The target is large ribosomal subunit protein uL29 from the Terrabacteria group.

Target sequence: MVILLEIKELRKLSTEDLVKKIKTTKEELFAKRMQHANGTLEKPVELKVLRRDVAKMKTILKEREIDGGNK

Starting minibinder: DEEEGGELTPADLAARALFYMIIRKGKNASPAEIEEFFEMAVEVGSFALLKEMLATVREVLEEKGYENLEHVKAILESNVEALED

Predicted starting complex, target first:
């Protein structure tokens, strides 16, 4: 399921939950990329949403490293 | 399909404009302005633009060391990494 994830909601997640969510989101992105390559992906915009979600979560993790390490 | 390189979208142009305003302000760039950049940068589709901005903020950080701009670098690194895959 591809869902637009807002930055303010993602900031509420723990560092551990963000790491897990990045992993599952990347797995979904890989699956959607395979569908796209095969011509079976109905909504190509889903690739953009998933990439953006990964970028959002990675940014929050890096910010936490800058501000005081992983929690 | 996704667009990379070449032509800049309105979102690309808006993000670039805010980025250079933040760079010009340097240490005076507010947390609110940097958060706005976070929101705008995730909409950028141009890999070349993201890399240009990342190189720029890296140079500013090496020379000035403005701690608030470390967050700008983090934003750009994450977006470059997301587009590389």
């Amino acid at each position: 399921m591809v869902i637009l994830l807002e930055i303010k909601e993602l900031r509420k997640l723990s560092t551990e939950d963000l790491v897990k969510k990045i992993k599952t989101t990347k797995e979904e992105l890989f699956a959607k990329r395979m569908q796209h390559a095969n011509g079976t992906l109905e909504k190509p915009v889903e690739l953009k949403v998933l990439r953006r979600d990964v970028a959002k979560m990675k940014t929050i993790l890096k910010e936490r490293e800058i501000d005081g390490g992983n929690k | 399909d996704e667009e990379e390189g070449g032509e800049l979208t309105p979102a690309d142009l808006a993000a670039r404009a805010l980025f250079y305003m933040i760079i010009r302000k340097g240490k005076n760039a507010s947390p609110a302005e940097i958060e706005e950049f976070f929101e705008m940068a995730v909409e950028v589709g141009s890999f070349a633009l993201l890399k240009e901005m990342l190189a720029t903020v890296r140079e500013v950080l090496e020379e000035k060391g403005y701690e608030n701009l470390e967050h700008v670098k983090a934003i750009l690194e994450s977006n470059v990494e997301a587009l590389e895959d």

All structures and binding effects here are computed rather than measured, and may be mistaken.

Problem: What does F38T, in the binder's second helix, do to binding?

Solution: It is predicted to impair binding severely. Phe38 nestles among the target's Ile7, Arg11, Lys56, Thr59 and Ile60, whereas the threonine variant cannot be placed reliably. A small polar side chain probably cannot fill this patch. The starting design remains the parent.

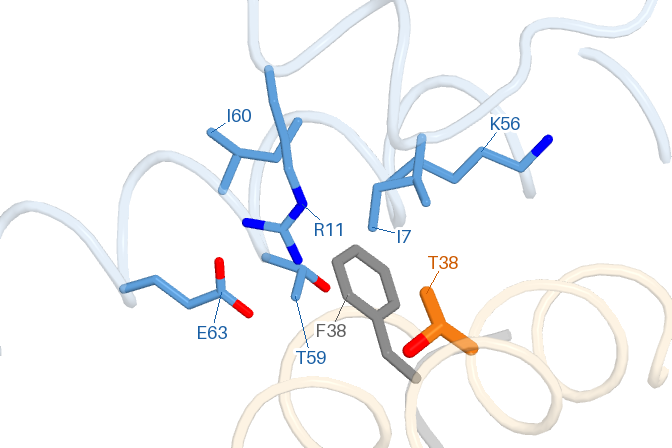
F38T, with the old side chain gray, the new one orange, and target residues including Ile7, Thr59 and Ile60 blue. Dashes in these pictures mark polar contacts in a single prediction; the discussion ignores those that don't recur across predictions.

Problem: Could A74F+D85Q weaken the interaction with the target?

Solution: Yes, the predicted weakening is large. In the parent, Ala74 of helix 4 rests against target Lys62, and terminal Asp85 makes a backbone hydrogen bond to target Arg33. The variant has no dependable binding mode. Phenylalanine may crowd the interface, but this step cannot separate the substitutions. Both are dropped.

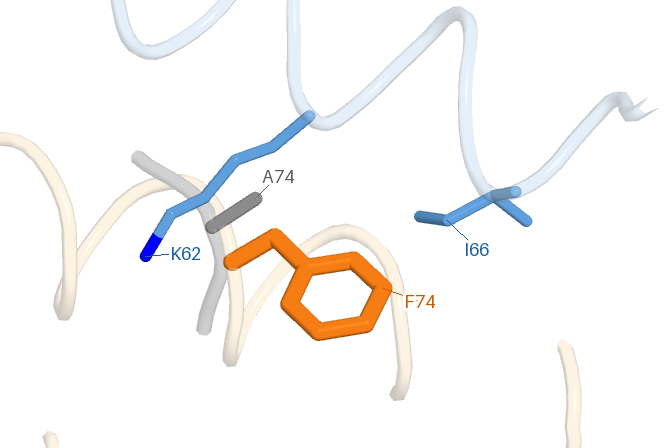
A74F beside target Lys62 and Ile66.

Problem: Would you expect E4K+L83F to loosen the binder's hold?

Solution: No, the modelled hold tightens. Loop position 4 makes no lasting contact as either glutamate or lysine. In helix 4, Leu83 only grazes target Arg51, while Phe83 lies against it. Aromatic rings pair well with arginine, though either substitution could be responsible. This variant becomes the parent.

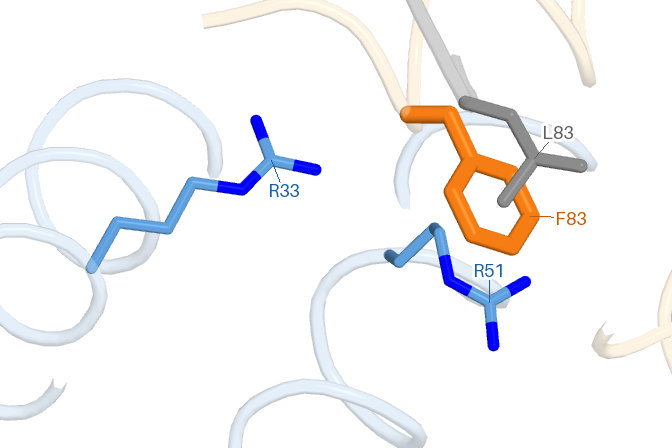
L83F with target Arg33 and Arg51.

Problem: Does the F38R variant lose affinity?

Solution: Yes, predicted affinity falls sharply. Arg38 still meets target Ile7 and Thr59 and forms a salt bridge with Glu63, but it loses Lys56 and Ile60 and brings positive charge near Arg11. The bridge apparently cannot repay the lost hydrophobic packing and added repulsion. Phe38 stays.

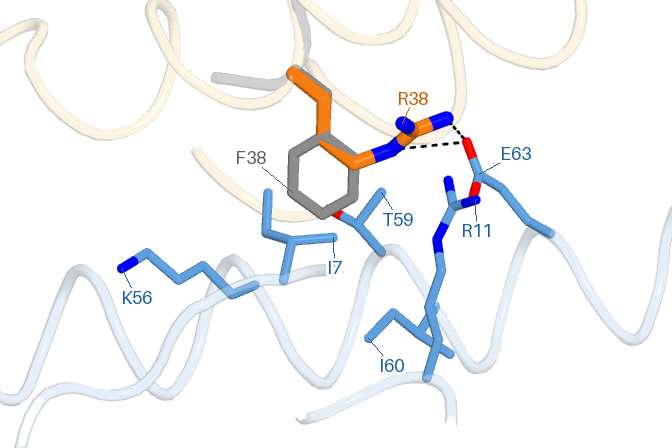
F38R among target Ile7, Arg11, Ile60 and Glu63.

Problem: What does E70Y+S78Y, in helix 4, do to binding?

Solution: It greatly impairs predicted binding. Glu70 leans on target Ile66, which Tyr70 hardly reaches. Ser78 sits against target Ala55, Lys58 and Thr59; Tyr78 keeps these neighbours and adds Lys62, but no longer hydrogen-bonds to Thr59. The binder's Glu77 also loses its salt bridge to Lys62, suggesting that the bulky ring intrudes. Neither substitution is kept.

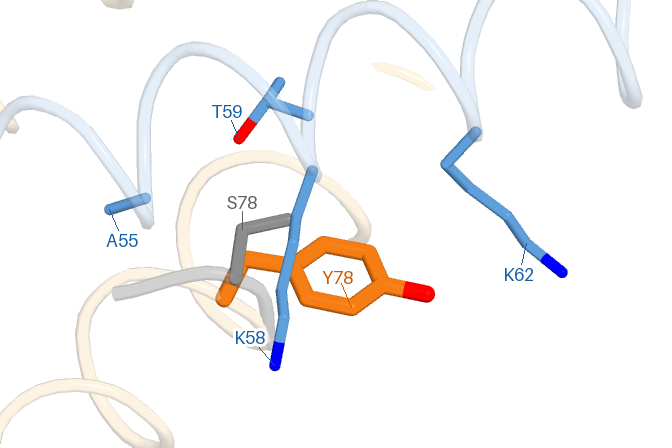
S78Y with target Ala55, Lys58, Thr59 and Lys62.

Problem: Could E70Q weaken the interaction?

Solution: Unlikely; it is predicted to stay similar. Gln70 merely brushes target Ile66, so the closer contact made by Glu70 seems dispensable. That casts suspicion on S78Y in the previous step, without proving the case. The parent is unchanged.

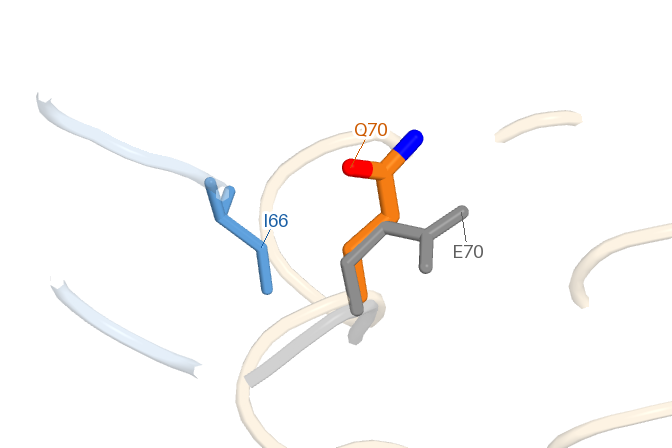
E70Q beside target Ile66.

Problem: Would you expect E81Y to loosen the hold?

Solution: Yes, the computed hold is much looser. Glu81, in helix 4, forms salt bridges with target Lys58 and Lys62. Tyr81 finds no lasting partner, and the binder shifts on the target. A neutral ring presumably cannot replace a negative charge beside these lysines. Glu81 stays.

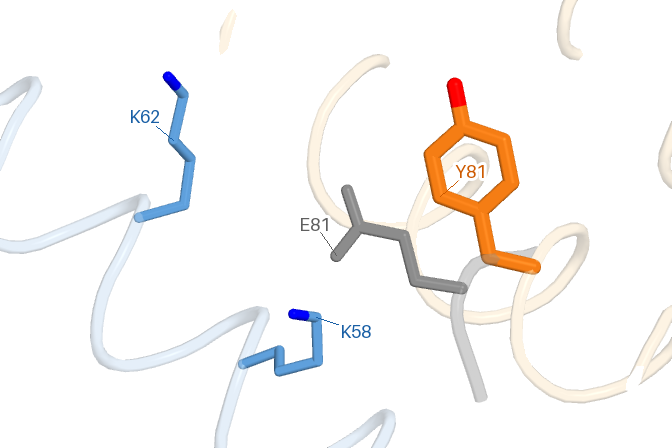
E81Y beside target Lys58 and Lys62.

Problem: Does the G45D variant lose affinity for the target?

Solution: No, it is predicted to gain affinity. Gly45, in the loop after helix 2, has no stable partner, whereas Asp45 forms salt bridges with target Lys48, Arg51 and Arg52. A carboxylate plausibly complements this basic cluster, outweighing the lost contact between binder Glu70 and target Ile66. G45D is carried forward.

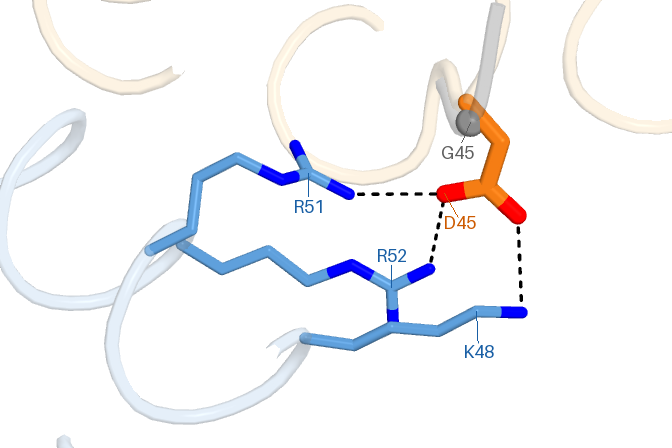
G45D with target Lys48, Arg51 and Arg52.

Problem: Explain what A82L does to binding.

Solution: It markedly impairs modelled binding. Ala82, in helix 4, fits against target Arg51, Val54 and Ala55 and makes a backbone hydrogen bond to Arg33. Leu82 keeps the packing but loses that bond, and the binder's Asn79 parts from target Ala55. Despite contacts regained elsewhere, the larger side chain may prop this end of the helix away from the target. The parent keeps Ala82.

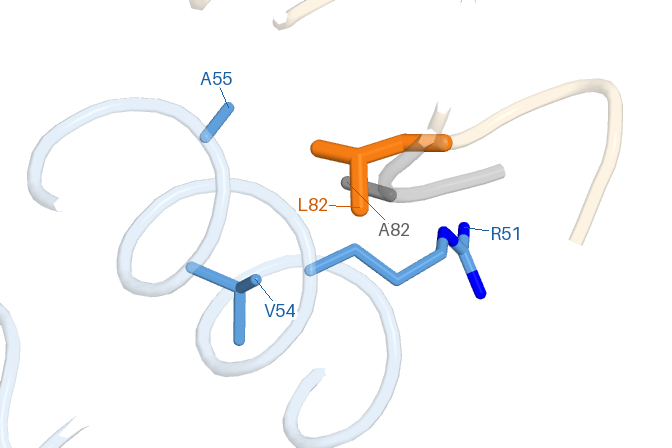
A82L among target Arg51, Val54 and Ala55.

Problem: Could E35K+E43F, in helix 2, weaken the interaction?

Solution: Probably not; its predicted strength is about the same. Glu35 pairs with target Arg11 but also lies near the like charge of Glu63, while Lys35 engages neither. Phe43 still rests on target Arg52, without the salt bridge that Glu43 makes. Relief of repulsion and a ring against arginine may offset the lost bridges, though the separate effects are unknown. The parent stands.

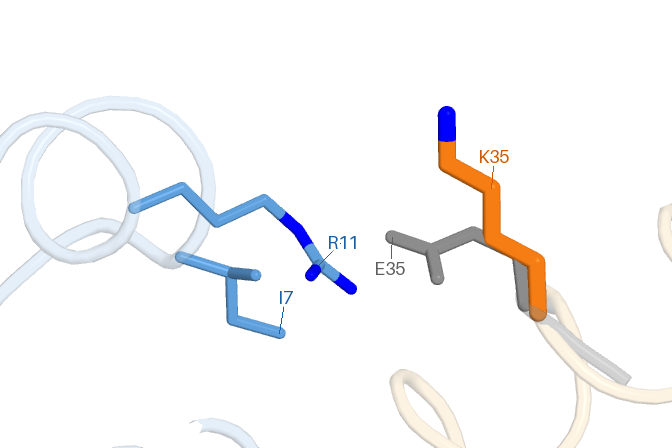
E35K with target Ile7 and Arg11.

Problem: Would you expect D1S to loosen the binder's hold?

Solution: No, it tightens the predicted hold. Neither Asp1 nor Ser1, in the loop at the binder's amino terminus, touches the target consistently, so the contacts do not explain the gain. D1S joins the parent.

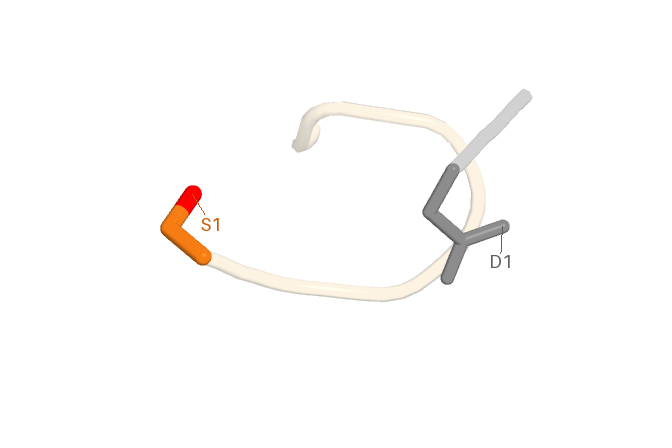
D1S, with the old binder laid onto the new pose and no target residue near enough to be drawn.

Problem: Does the D45W variant lose affinity?

Solution: Yes, the computed loss is large. Trp45 lies against target Lys48, as Asp45 does, but the salt bridges to Lys48, Arg51 and Arg52 vanish. The binder's Glu81 also loses its bridge to target Lys62. Together with the glycine comparison, this suggests that the site rewards negative charge over bulk. Asp45 is retained.

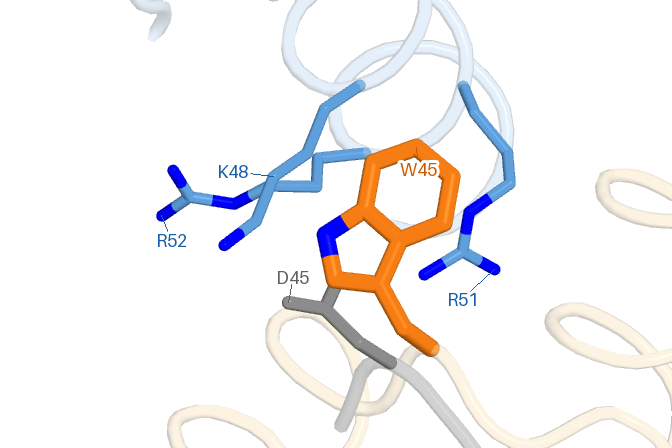
D45W beside target Lys48, Arg51 and Arg52.

Problem: What does S78A do to binding?

Solution: It leaves predicted binding essentially unchanged. Ala78 gives up the serine's hydrogen bonds to target Thr59 and its contact with Ala55, yet sits against Lys58, Thr59 and Lys62. The hydroxyl therefore seems optional, and if Tyr78 is to blame for the earlier loss, its size is the likelier cause. The parent keeps Ser78.

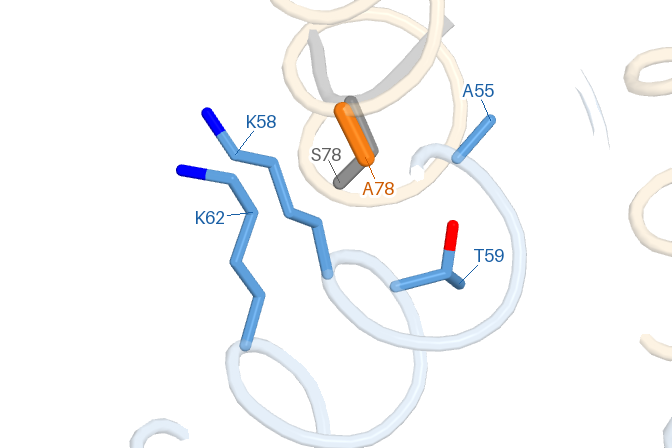
S78A with target Ala55, Lys58, Thr59 and Lys62.

Problem: Could D45E+F83P weaken the interaction with the target?

Solution: Yes, it is expected to weaken it greatly. In the parent, Asp45 bridges to the target's basic cluster and Phe83 rests on Arg51, but the variant yields no trustworthy arrangement to compare. Glutamate keeps the charge with a longer reach, while proline removes the aromatic ring and tends to disrupt helices. Damage to the end of helix 4 is plausible, although neither substitution is tested alone. Both are discarded.

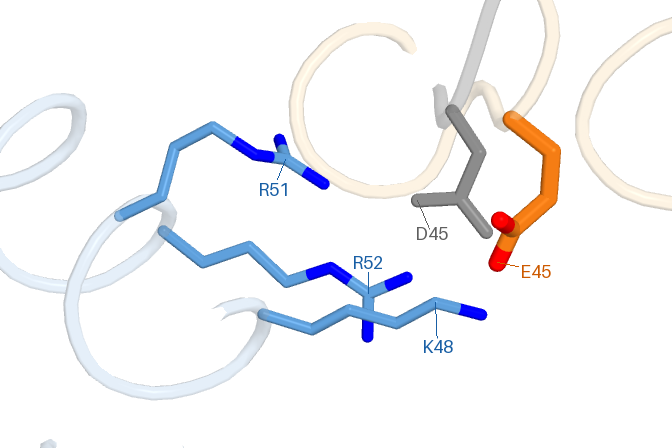
D45E, with the variant laid onto the parent's pose beside target Lys48, Arg51 and Arg52.

Problem: Would you expect D85Q alone to loosen the hold?

Solution: No, the modelled hold hardly changes. Gln85 loses the salt bridges that Asp85 makes to target Lys26 and Lys58, but keeps the packing against Lys26 and the backbone hydrogen bond to Arg33. Charge seems unimportant here. This points to A74F as the trouble in A74F+D85Q, although the parent has since changed. Asp85 stays.

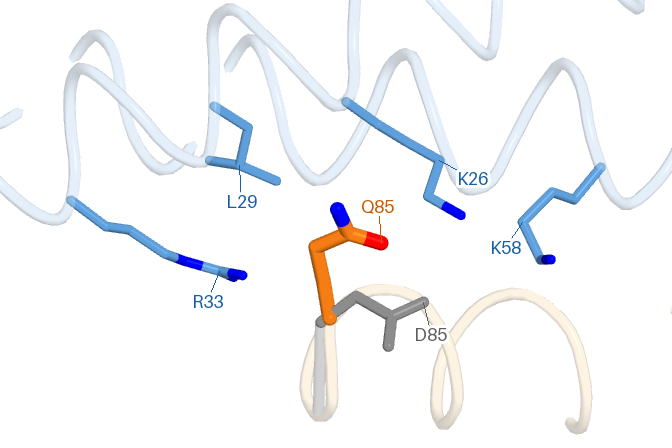
D85Q with target Lys26, Leu29, Arg33 and Lys58.

Problem: Does the F83W variant lose affinity?

Solution: No, predicted affinity is preserved. Trp83 lies against target Arg51 just as Phe83 does, and the larger ring finds no additional partner. Either aromatic side chain appears to serve, and the parent is unchanged.

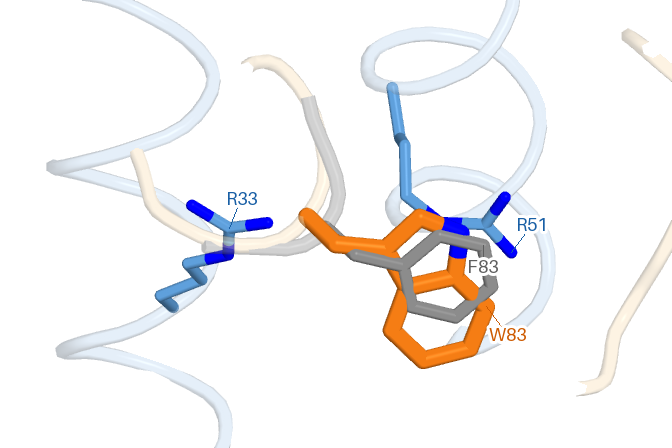
F83W beside target Arg33 and Arg51.

The best design overall carries D1S+E4K+G45D+L83F and is predicted to bind far better than the starting minibinder.

Final sequence: SEEKGGELTPADLAARALFYMIIRKGKNASPAEIEEFFEMAVEVDSFALLKEMLATVREVLEEKGYENLEHVKAILESNVEAFED

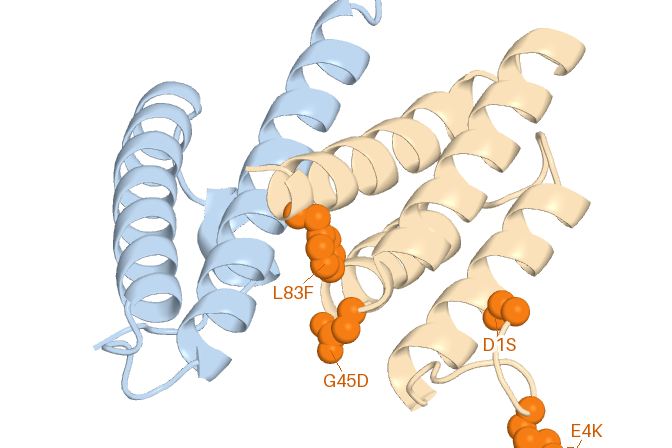
The whole final complex, with the target pale blue, the binder pale orange, and the side chains that differ from the start as orange spheres.

Against this target, the predictions favor a hydrophobic anchor supported by well-placed acids. The anchor is the binder's Phe38, on the patch around target Ile7, Thr59 and Ile60, where neither threonine nor arginine can stand in for it. The acids that appear to matter most are Asp45, facing target Lys48, Arg51 and Arg52, and Glu81, facing target Lys58 and Lys62. Other salt bridges, such as those of Asp85, seem expendable.

Along binder helix 4, the predictions favor small side chains: alanine at 82 and, on less direct evidence, alanine at 74 and serine or alanine at 78. Position 83 accommodates phenylalanine or tryptophan against target Arg51. Ser1 helps for reasons the contacts do not reveal, and the contribution of Lys4 is unresolved. The models argue against adding bulk at the small positions, trading the key acids for aromatic rings and, more tentatively, placing proline at 83.